# Mutating a minibinder against a Pseudomonas type III secretion protein

The target is a type III secretion protein from Pseudomonas.

Target sequence: MSREDDILQAFAMKLGLPGLKFDASRVCQLTVEGLKLALYDNRTRRSVTILCELADSSMSSGEVEDWQKFLFESQFQFLHKDTPVVGFNSASGEMVAMNHIADDELSLSRLCAKLNELIEWVLEGAHQFSMRSRAAFIGLTSPTYQPANSLRRGHHA

Starting binder, the first template: DEDVYISLFEILLDISKQKNPEIRREFKEIYRELREAAESGDEKRKEKAEKKFEKLKERVKNEV

Computed backbone of the complex, before any changes:
Amino acid sequence: MSREDDILQAFAMKLGLPGLKFDASRVCQLTVEGLKLALYDNRTRRSVTILCELADSSMSSGEVEDWQKFLFESQFQFLHKDTPVVGFNSASGEMVAMNHIADDELSLSRLCAKLNELIEWVLEGAHQFSMRSRAAFIGLTSPTYQPANSLRRGHHA
Amino acid sequence: DEDVYISLFEILLDISKQKNPEIRREFKEIYRELREAAESGDEKRKEKAEKKFEKLKERVKNEV
């Protein structure tokens, strides 16, 4: 049992999430606030990578393009900050936000802190993106995507 | 304090479990209060937010 397995077990026990473990591919999945998250034990990088899918199937192709532009702009605006890296997962067809935690920095508290940061970043990004749409919503009548694309605030179980 | 980040994540999990929009809003408010207290290093605000969290968890457990 690796140190990463021990930390994930402590995380699961402390937070009342029994049964969380790395699978055969060294992936552990969970959902928080409607966000699909994954922990990947990246033995090649000697890190744990935390990922969040940025999917919203209710978005039109134009909305997806605007969302992608917004995400990339956020990356550039905070060059000196430890912001999530945004990428495209070609296997799933989804944008993904991710952070890496070096194995020698990994702890229960560090994992929780990084997950909080990632989730907050994604939720705040979705909120800010929906605020841009509010002016268009008022001026263009009721766009259908605004309640659904506030990054699943209250729209997912 | 490292334990505050564990508490913040616990609140996110509780928000995720709640279908009642009023209870979700209460947990979100506590999350914001605790995050702000942690960022400012204000131990009094941190303790206040943690007490609110425990009281809300108890209310939710006891409600039908």
């Amino acid at each position: 049992m690796s140190r990463e397995d021990d930390i994930l077990q402590a995380f699961a026990m402390k937070l009342g999430l029994p049964g969380l473990k790395f699978d055969a591919s060294r992936v552990c999945q969970l959902t928080v606030e409607g966000l699909k998250l994954a922990l990947y034990d990246n033995r090649t990088r000697r890190s744990v990578t935390i990922l969040c899918e940025l999917a919203d199937s209710s978005m039109s192709s134009g909305e997806v393009e605007d969302w992608q532009k917004f995400l990339f702009e956020s990356q550039f605006q905070f060059l000196h900050k430890d912001t999530p890296v945004v990428g495209f997962n070609s296997a799933s067809g989804e944008m993904v936000a991710m952070n890496h935690i070096a194995d020698d920095e990994l702890s229960l508290s560090r994992l929780c802190a990084k997950l909080n940061e990632l989730i907050e970043w994604v939720l705040e990004g979705a909120h800010q993106f929906s605020m841009r749409s509010r002016a268009a919503f008022i001026g263009l009548t009721s766009p259908t995507y605004q309640p659904a694309n506030s990054l699943r605030r209250g729209h997912h179980a | 304090d490292e334990d505050v980040y564990i508490s913040l994540f616990e609140i996110l999990l509780d928000i995720s479990k709640q279908k009642n929009p009023e209870i979700r809003r209460e947990f979100k408010e506590i999350y914001r209060e605790l995050r702000e207290a942690a960022e400012s290093g204000d131990e009094k605000r941190k303790e206040k937010a943690e007490k609110k969290f425990e009281k809300l968890k108890e209310r939710v457990k006891n409600e039908v």

All structures and effects here are computed, and none has been confirmed by experiment.

## Helix 1 and its neighbours

Design 1. What does Y5H/L8G/R35W do to the starting binder?

Result: It is predicted to diminish binding greatly, leaving no reliable pose. In the template, Tyr5 rests on target Ala113 and forms a backbone hydrogen bond with Asn116, which binder Leu8 only grazes. On helix 2, Arg35 forms a salt bridge with target Glu120. Tryptophan cannot supply that charge and glycine tends to loosen helices, but the mutations cannot be judged separately.

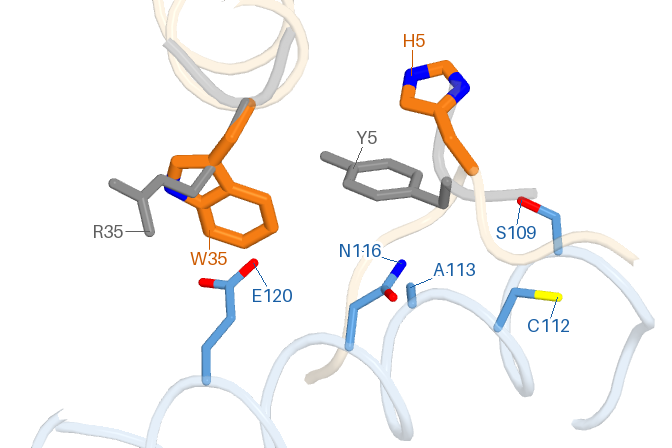
Y5H and R35W laid onto the template's pose near target Ala113, Asn116 and Glu120, with old side chains gray, new ones orange and target residues blue. In every panel, a dashed line is a polar contact in that particular model; some don't hold up in repeat predictions, and the text doesn't count them.

Design 2. How does F9M, in helix 1, fare?

Result: The mutation is predicted to be very harmful, and the binder finds no dependable placement. Phe9 sits in a largely hydrophobic pocket formed by target Phe11, Leu15, Cys112, Leu115 and Asn116. Methionine is also nonpolar, but its slim, flexible chain probably fills this space less well than a rigid ring.

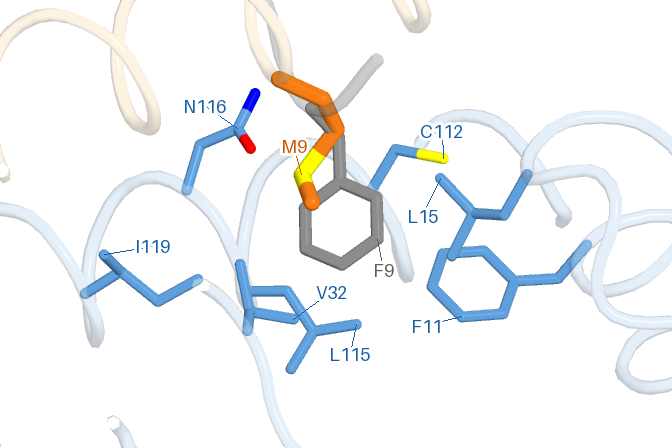
F9M among target Phe11, Leu15, Cys112 and Leu115.

Design 3. What follows from L12A, one turn further along?

Result: Binding is predicted to diminish sharply, with no trustworthy pose. Binder Leu12 lies against target Asn116 and Ile119. Alanine suits a helix, so the likely problem is that its methyl group is too short to cover this surface.

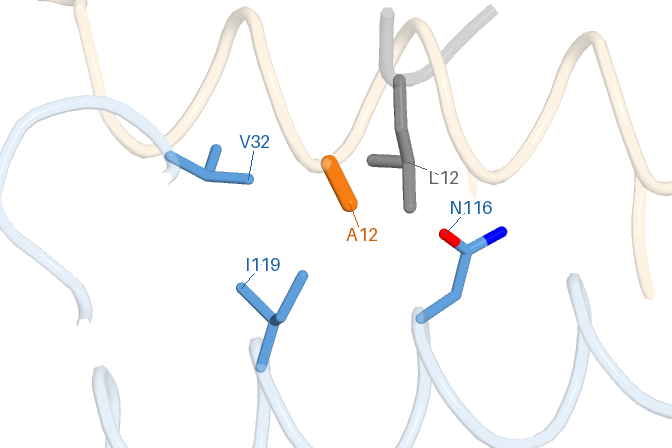
L12A beside target Val32, Asn116 and Ile119.

## Helix 2 and the central pocket

Design 4. What is the effect of E33A in the binder's second helix?

Result: It is predicted to boost binding, and this design becomes the template. Neither the glutamate nor the alanine touches the target steadily. Elsewhere, binder Ile6 gains packing against target Ser109, and binder Glu10 against target Leu15. Alanine may steady the helix or remove an unfavorable charge, though the contacts do not reveal the cause.

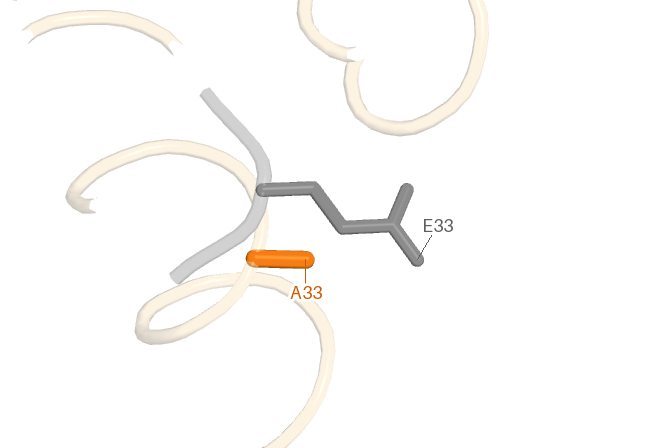
E33A on the binder, with no target residue near enough to draw.

Design 5. With Ala33 in place, how does F9M perform?

Result: The change is predicted to be highly harmful, again without a reliable pose. In this template, Phe9 also reaches target Ile119 and makes a backbone hydrogen bond to Asn116. Ala33 evidently does not make up for the missing ring.

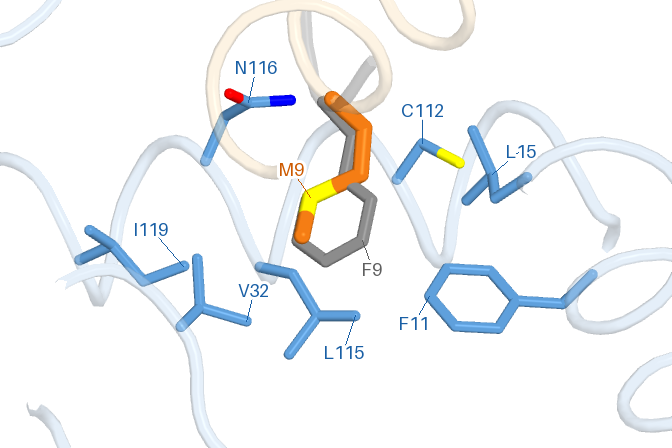
F9M with target Phe11, Leu15, Leu115 and Ile119.

Design 6. What happens with Y31N in helix 2?

Result: Y31N is predicted to diminish binding. Binder Tyr31 both leans on target Glu120 and hydrogen-bonds to it. The shorter asparagine bonds to target Asn116 instead, and the binder shifts. Binder Tyr5 and Phe9 lose their backbone hydrogen bonds to Asn116, and Leu12 loses its packing there.

Binder Glu10 and Arg24 gain salt bridges to target Lys14 and Glu120, respectively, and Leu12 now meets target Glu33. These gains apparently do not repay the loosened hold on Asn116.

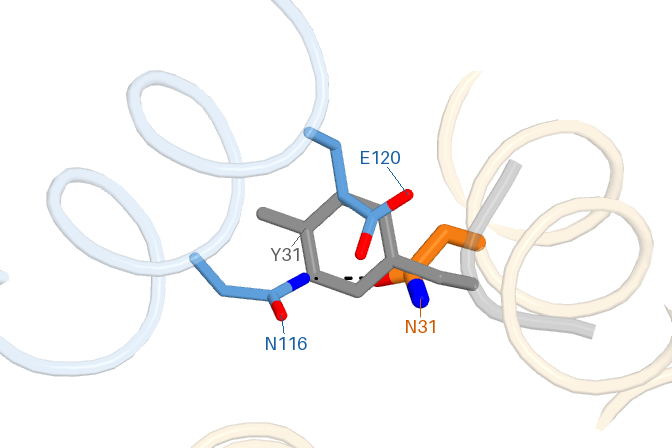
Y31N near target Asn116 and Glu120, with the old binder laid onto the new pose.

Design 7. How does F9M/K46I, spanning helices 1 and 3, compare with the template?

Result: The pair is predicted to be harmful. Met9 stays in the pocket and touches target Val32, but lacks the phenylalanine's contacts with Leu115 and Ile119 and its backbone bond to Asn116. Binder position 46 has no lasting target contact with either side chain. K46I seems to soften the loss seen with F9M alone, for reasons the contacts leave unclear.

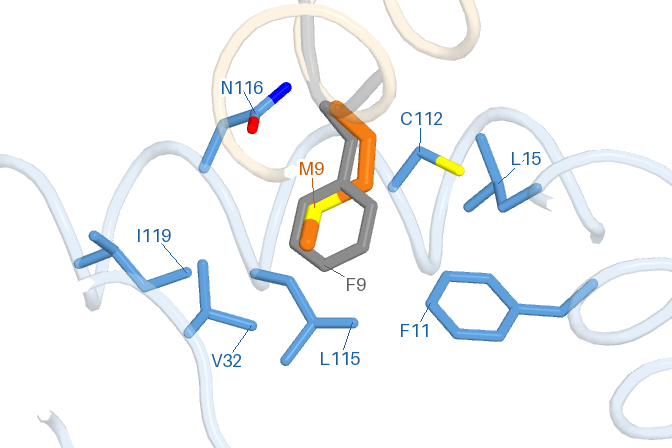
F9M facing target Val32, Leu115, Asn116 and Ile119.

## The N-terminal end and the polar rim

Design 8. What comes of D1S/Y5G/F9M?

Result: Binding is predicted to diminish severely, and no convincing pose emerges. Binder Asp1 has no steady target partner to lose, but Y5G removes the side chain resting on target Ala113 and may fray helix 1. F9M alone causes a large loss on this template, so the other mutations' shares are unknown.

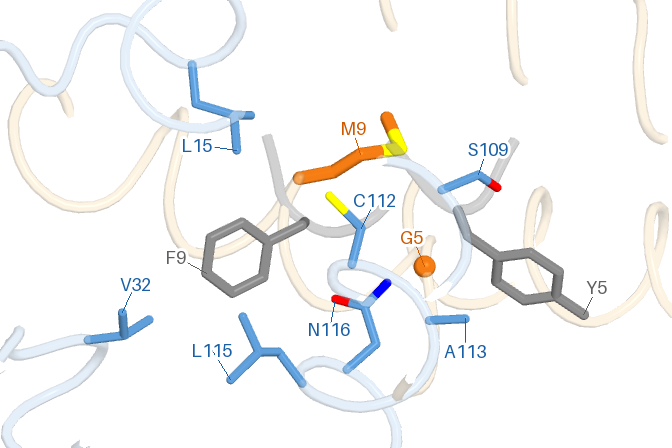
F9M and Y5G laid onto the template's pose by target Leu15, Cys112, Ala113 and Asn116.

Design 9. What does Y5A do by itself?

Result: It is predicted to be very harmful, with the binder's placement left uncertain. Alanine could in principle keep the backbone hydrogen bond to target Asn116, but it offers Ala113 much less surface. In this template, the tyrosine ring may help seat the start of helix 1.

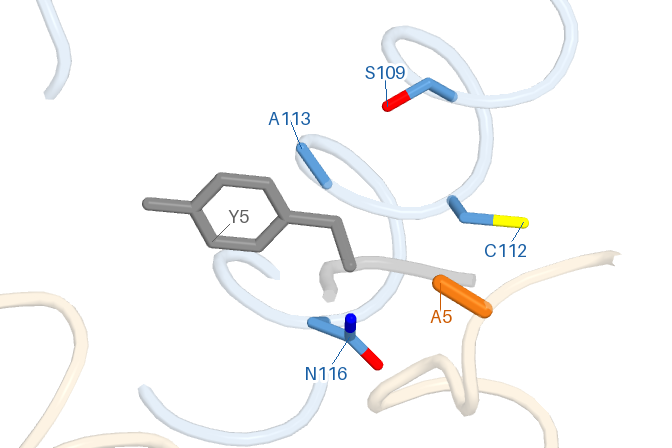
Y5A laid onto the template's pose near target Cys112, Ala113 and Asn116.

Design 10. How does the binder respond to E2Q/R25Q?

Result: These mutations are predicted to diminish binding substantially. Glu2, in the binder's opening loop, makes a backbone hydrogen bond to target Ser109, whereas Gln2 holds no steady contact. The pose moves, and binder Ile6 also leaves Ser109. Position 25 in helix 2 has no persistent target partner before or after. Both mutations remove a charge, and either could be responsible.

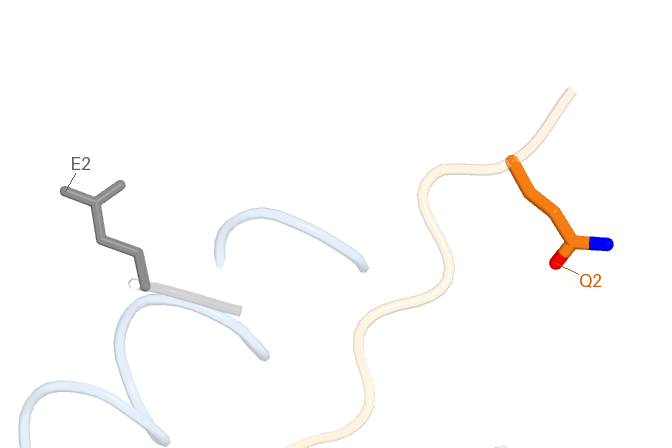
E2Q, with the old binder laid onto the new pose and no target residue close enough to show.

Design 11. What is the outcome of I15N/R35H?

Result: The combination is predicted to be harmful. At binder position 15, packing against target Glu33 gives way to a hydrogen bond, while binder Ser16 loses its bond to that residue's backbone as the pose shifts. His35 keeps neither the arginine's packing nor its salt bridge with target Glu120. Histidine is shorter and mostly uncharged, which makes it a plausible cause, though I15N may contribute.

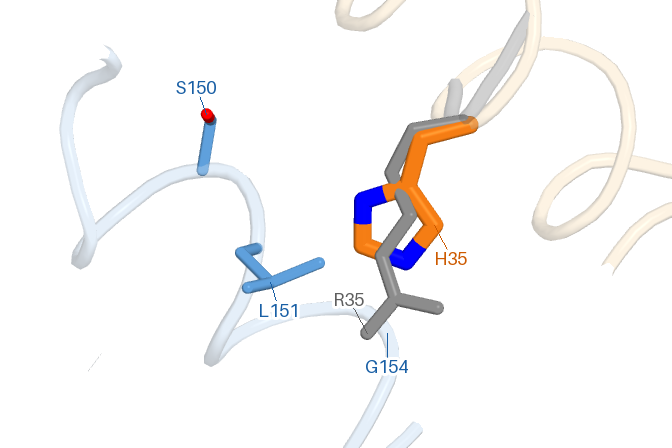
R35H near target Ser150, Leu151 and Gly154, with the old binder laid onto the new pose.

Design 12. Where does Y5T/S16G/R32I lead?

Result: It is predicted to diminish binding heavily, with no credible pose. Binder Ser16 nestles against target Val32 and Glu33 and hydrogen-bonds to the Glu33 backbone, using a side chain that glycine lacks. Tyr5 also loses its ring, while binder Arg32 has no steady target contact to give up. All the new residues favor helices less than the old ones, so a weakened fold may play a part.

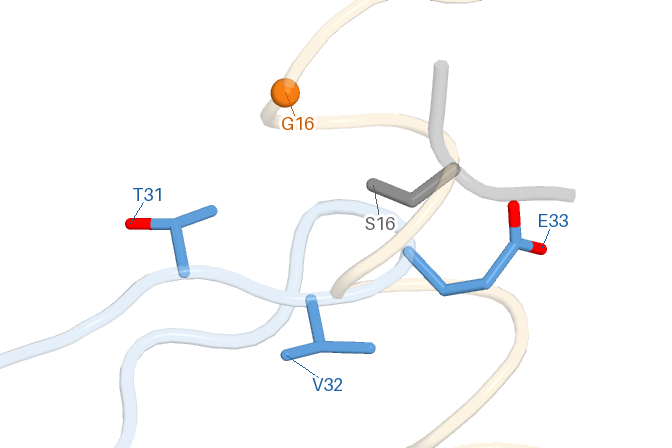
S16G laid onto the template's pose beside target Thr31, Val32 and Glu33.

Design 13. How does Y5K/R25K/R32K fare?

Result: This set is predicted to be strongly harmful, and the pose becomes unreliable. The two binder arginines lack steady target contacts, and lysine preserves their charge. Suspicion therefore falls on Y5K, which puts a flexible, charged chain by nonpolar target Ala113, although it is not tested alone.

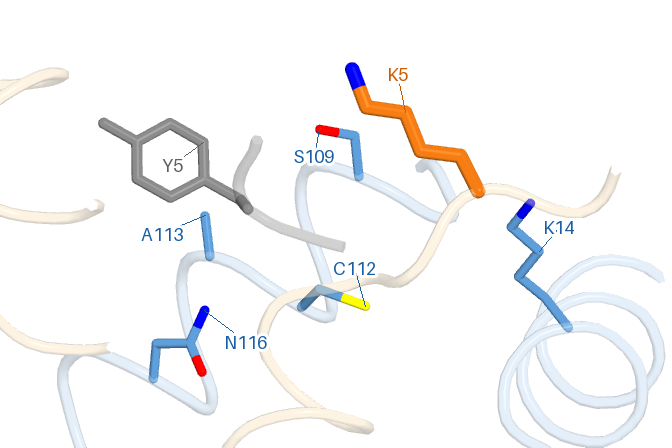
Y5K laid onto the template's pose near target Lys14, Ala113 and Asn116.

## The start of helix 1 and the binder's far side

Design 14. What does the adjacent pair Y5A/I6V do?

Result: Together they are predicted to boost binding, and both join Ala33 in the template. Ala5 keeps the contact with target Ala113 and the backbone bond to Asn116, and adds packing on Cys112. Val6 touches the same target residues as isoleucine: Lys14, Leu108, Ser109 and Cys112.

Y5A alone causes a large predicted loss on the same template, so its effect depends on its neighbour. Trimming both side chains may let the helix settle closer to the target. I6V is not tested by itself.

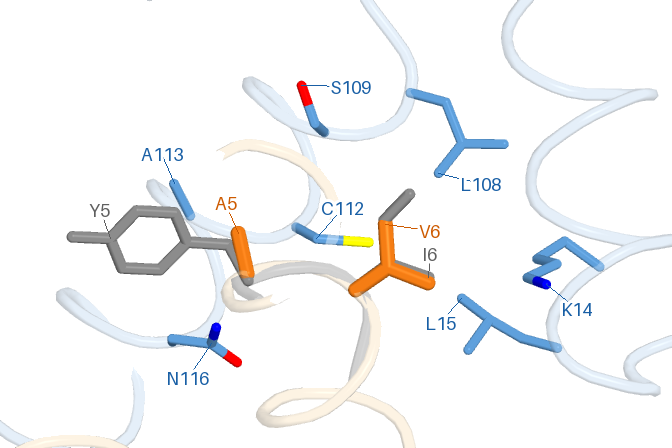
Y5A and I6V against target Lys14, Leu108, Cys112 and Ala113.

Design 15. What follows from D1S/K48R/E50M, at the N-terminus and in helix 3?

Result: The trio is predicted to be helpful and is carried into the template. None of these positions contacts the target steadily, before or after. Binder Glu2, however, trades packing on target Ser109 for a salt bridge with Arg110. Removing the neighbouring negative charge of Asp1 might let the loop reorient, but no single mutation can take the credit.

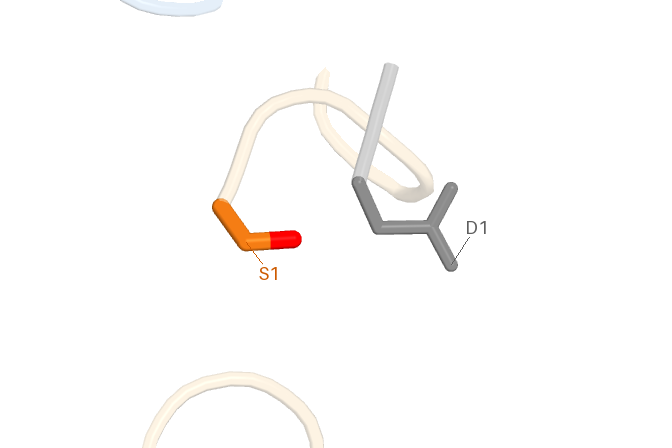
D1S, with the old binder laid onto the new pose and no target residue in drawing range.

Design 16. How does F9M behave in this template?

Result: It is predicted to diminish binding. Met9 retains contact with target Phe11, Leu15, Val32, Cys112, Asn116 and Ile119, along with the backbone hydrogen bond, but misses Leu115. The template holds its pose, yet the pocket still seems better filled by the ring.

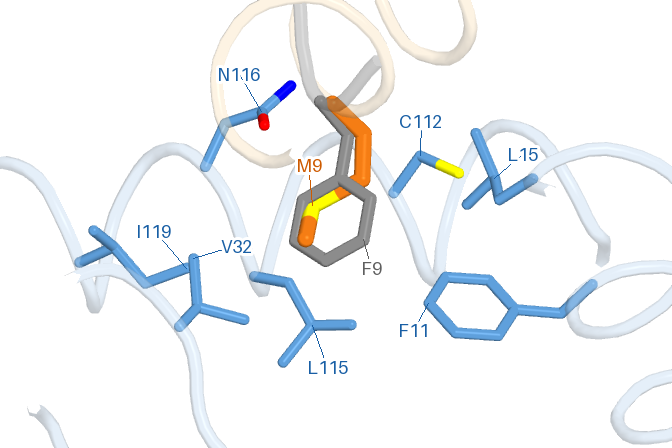
F9M amid target Phe11, Val32, Leu115 and Ile119.

Design 17. What about F9M/F53L, which also alters helix 3?

Result: These mutations are predicted to be harmful. Met9 misses target Leu115 and no longer packs against Asn116, though the backbone bond remains. Binder Ser16 loses its packing on target Glu33. Position 53 makes no steady target contact with either residue, and F9M alone could account for the decline.

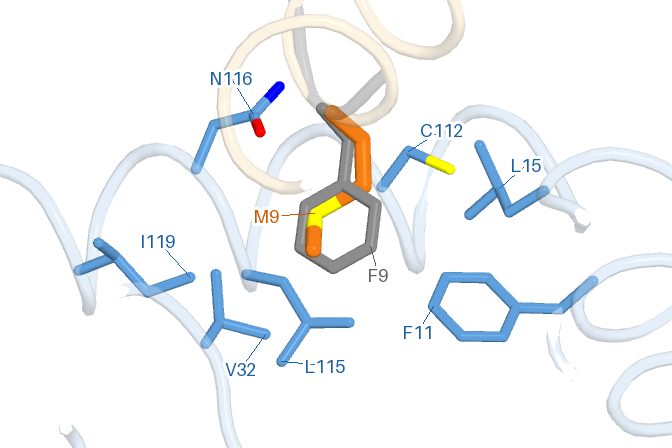
F9M near target Leu15, Cys112, Leu115 and Asn116.

## What the target wants

The best binder overall is design 15, carrying D1S/Y5A/I6V/E33A/K48R/E50M. It has a confidently modelled interface and is predicted to bind much better than the start.

Final sequence: SEDVAVSLFEILLDISKQKNPEIRREFKEIYRALREAAESGDEKRKERAMKKFEKLKERVKNEV

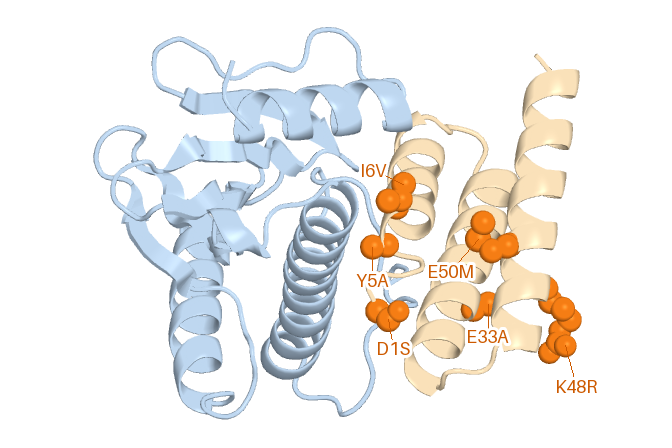
The whole final complex, with the target pale blue, the binder pale orange and side chains that differ from the start as orange spheres.

The predictions favor a hydrophobic face on helix 1, centred on an aromatic Phe9 that reaches target Leu115. Binder Leu12 supplies bulk against target Asn116, Ile119 and Leu151, while Leu13, never varied, covers target Leu15, Leu17 and Val32. Near target Cys112, small side chains at binder positions 5 and 6 are favored as a pair.

Around this core, the preferred designs keep polar partners: binder Tyr31 and Arg35 for target Glu120, Ser16 and Arg24 for target Glu33, and Glu2 for target Arg110. Only Tyr31 among these is tested alone. Away from the interface, alanine is favored over glutamate at binder position 33.

The predictions argue against methionine at binder position 9, alanine at 12, asparagine at 31, and replacing Tyr5 while Ile6 remains.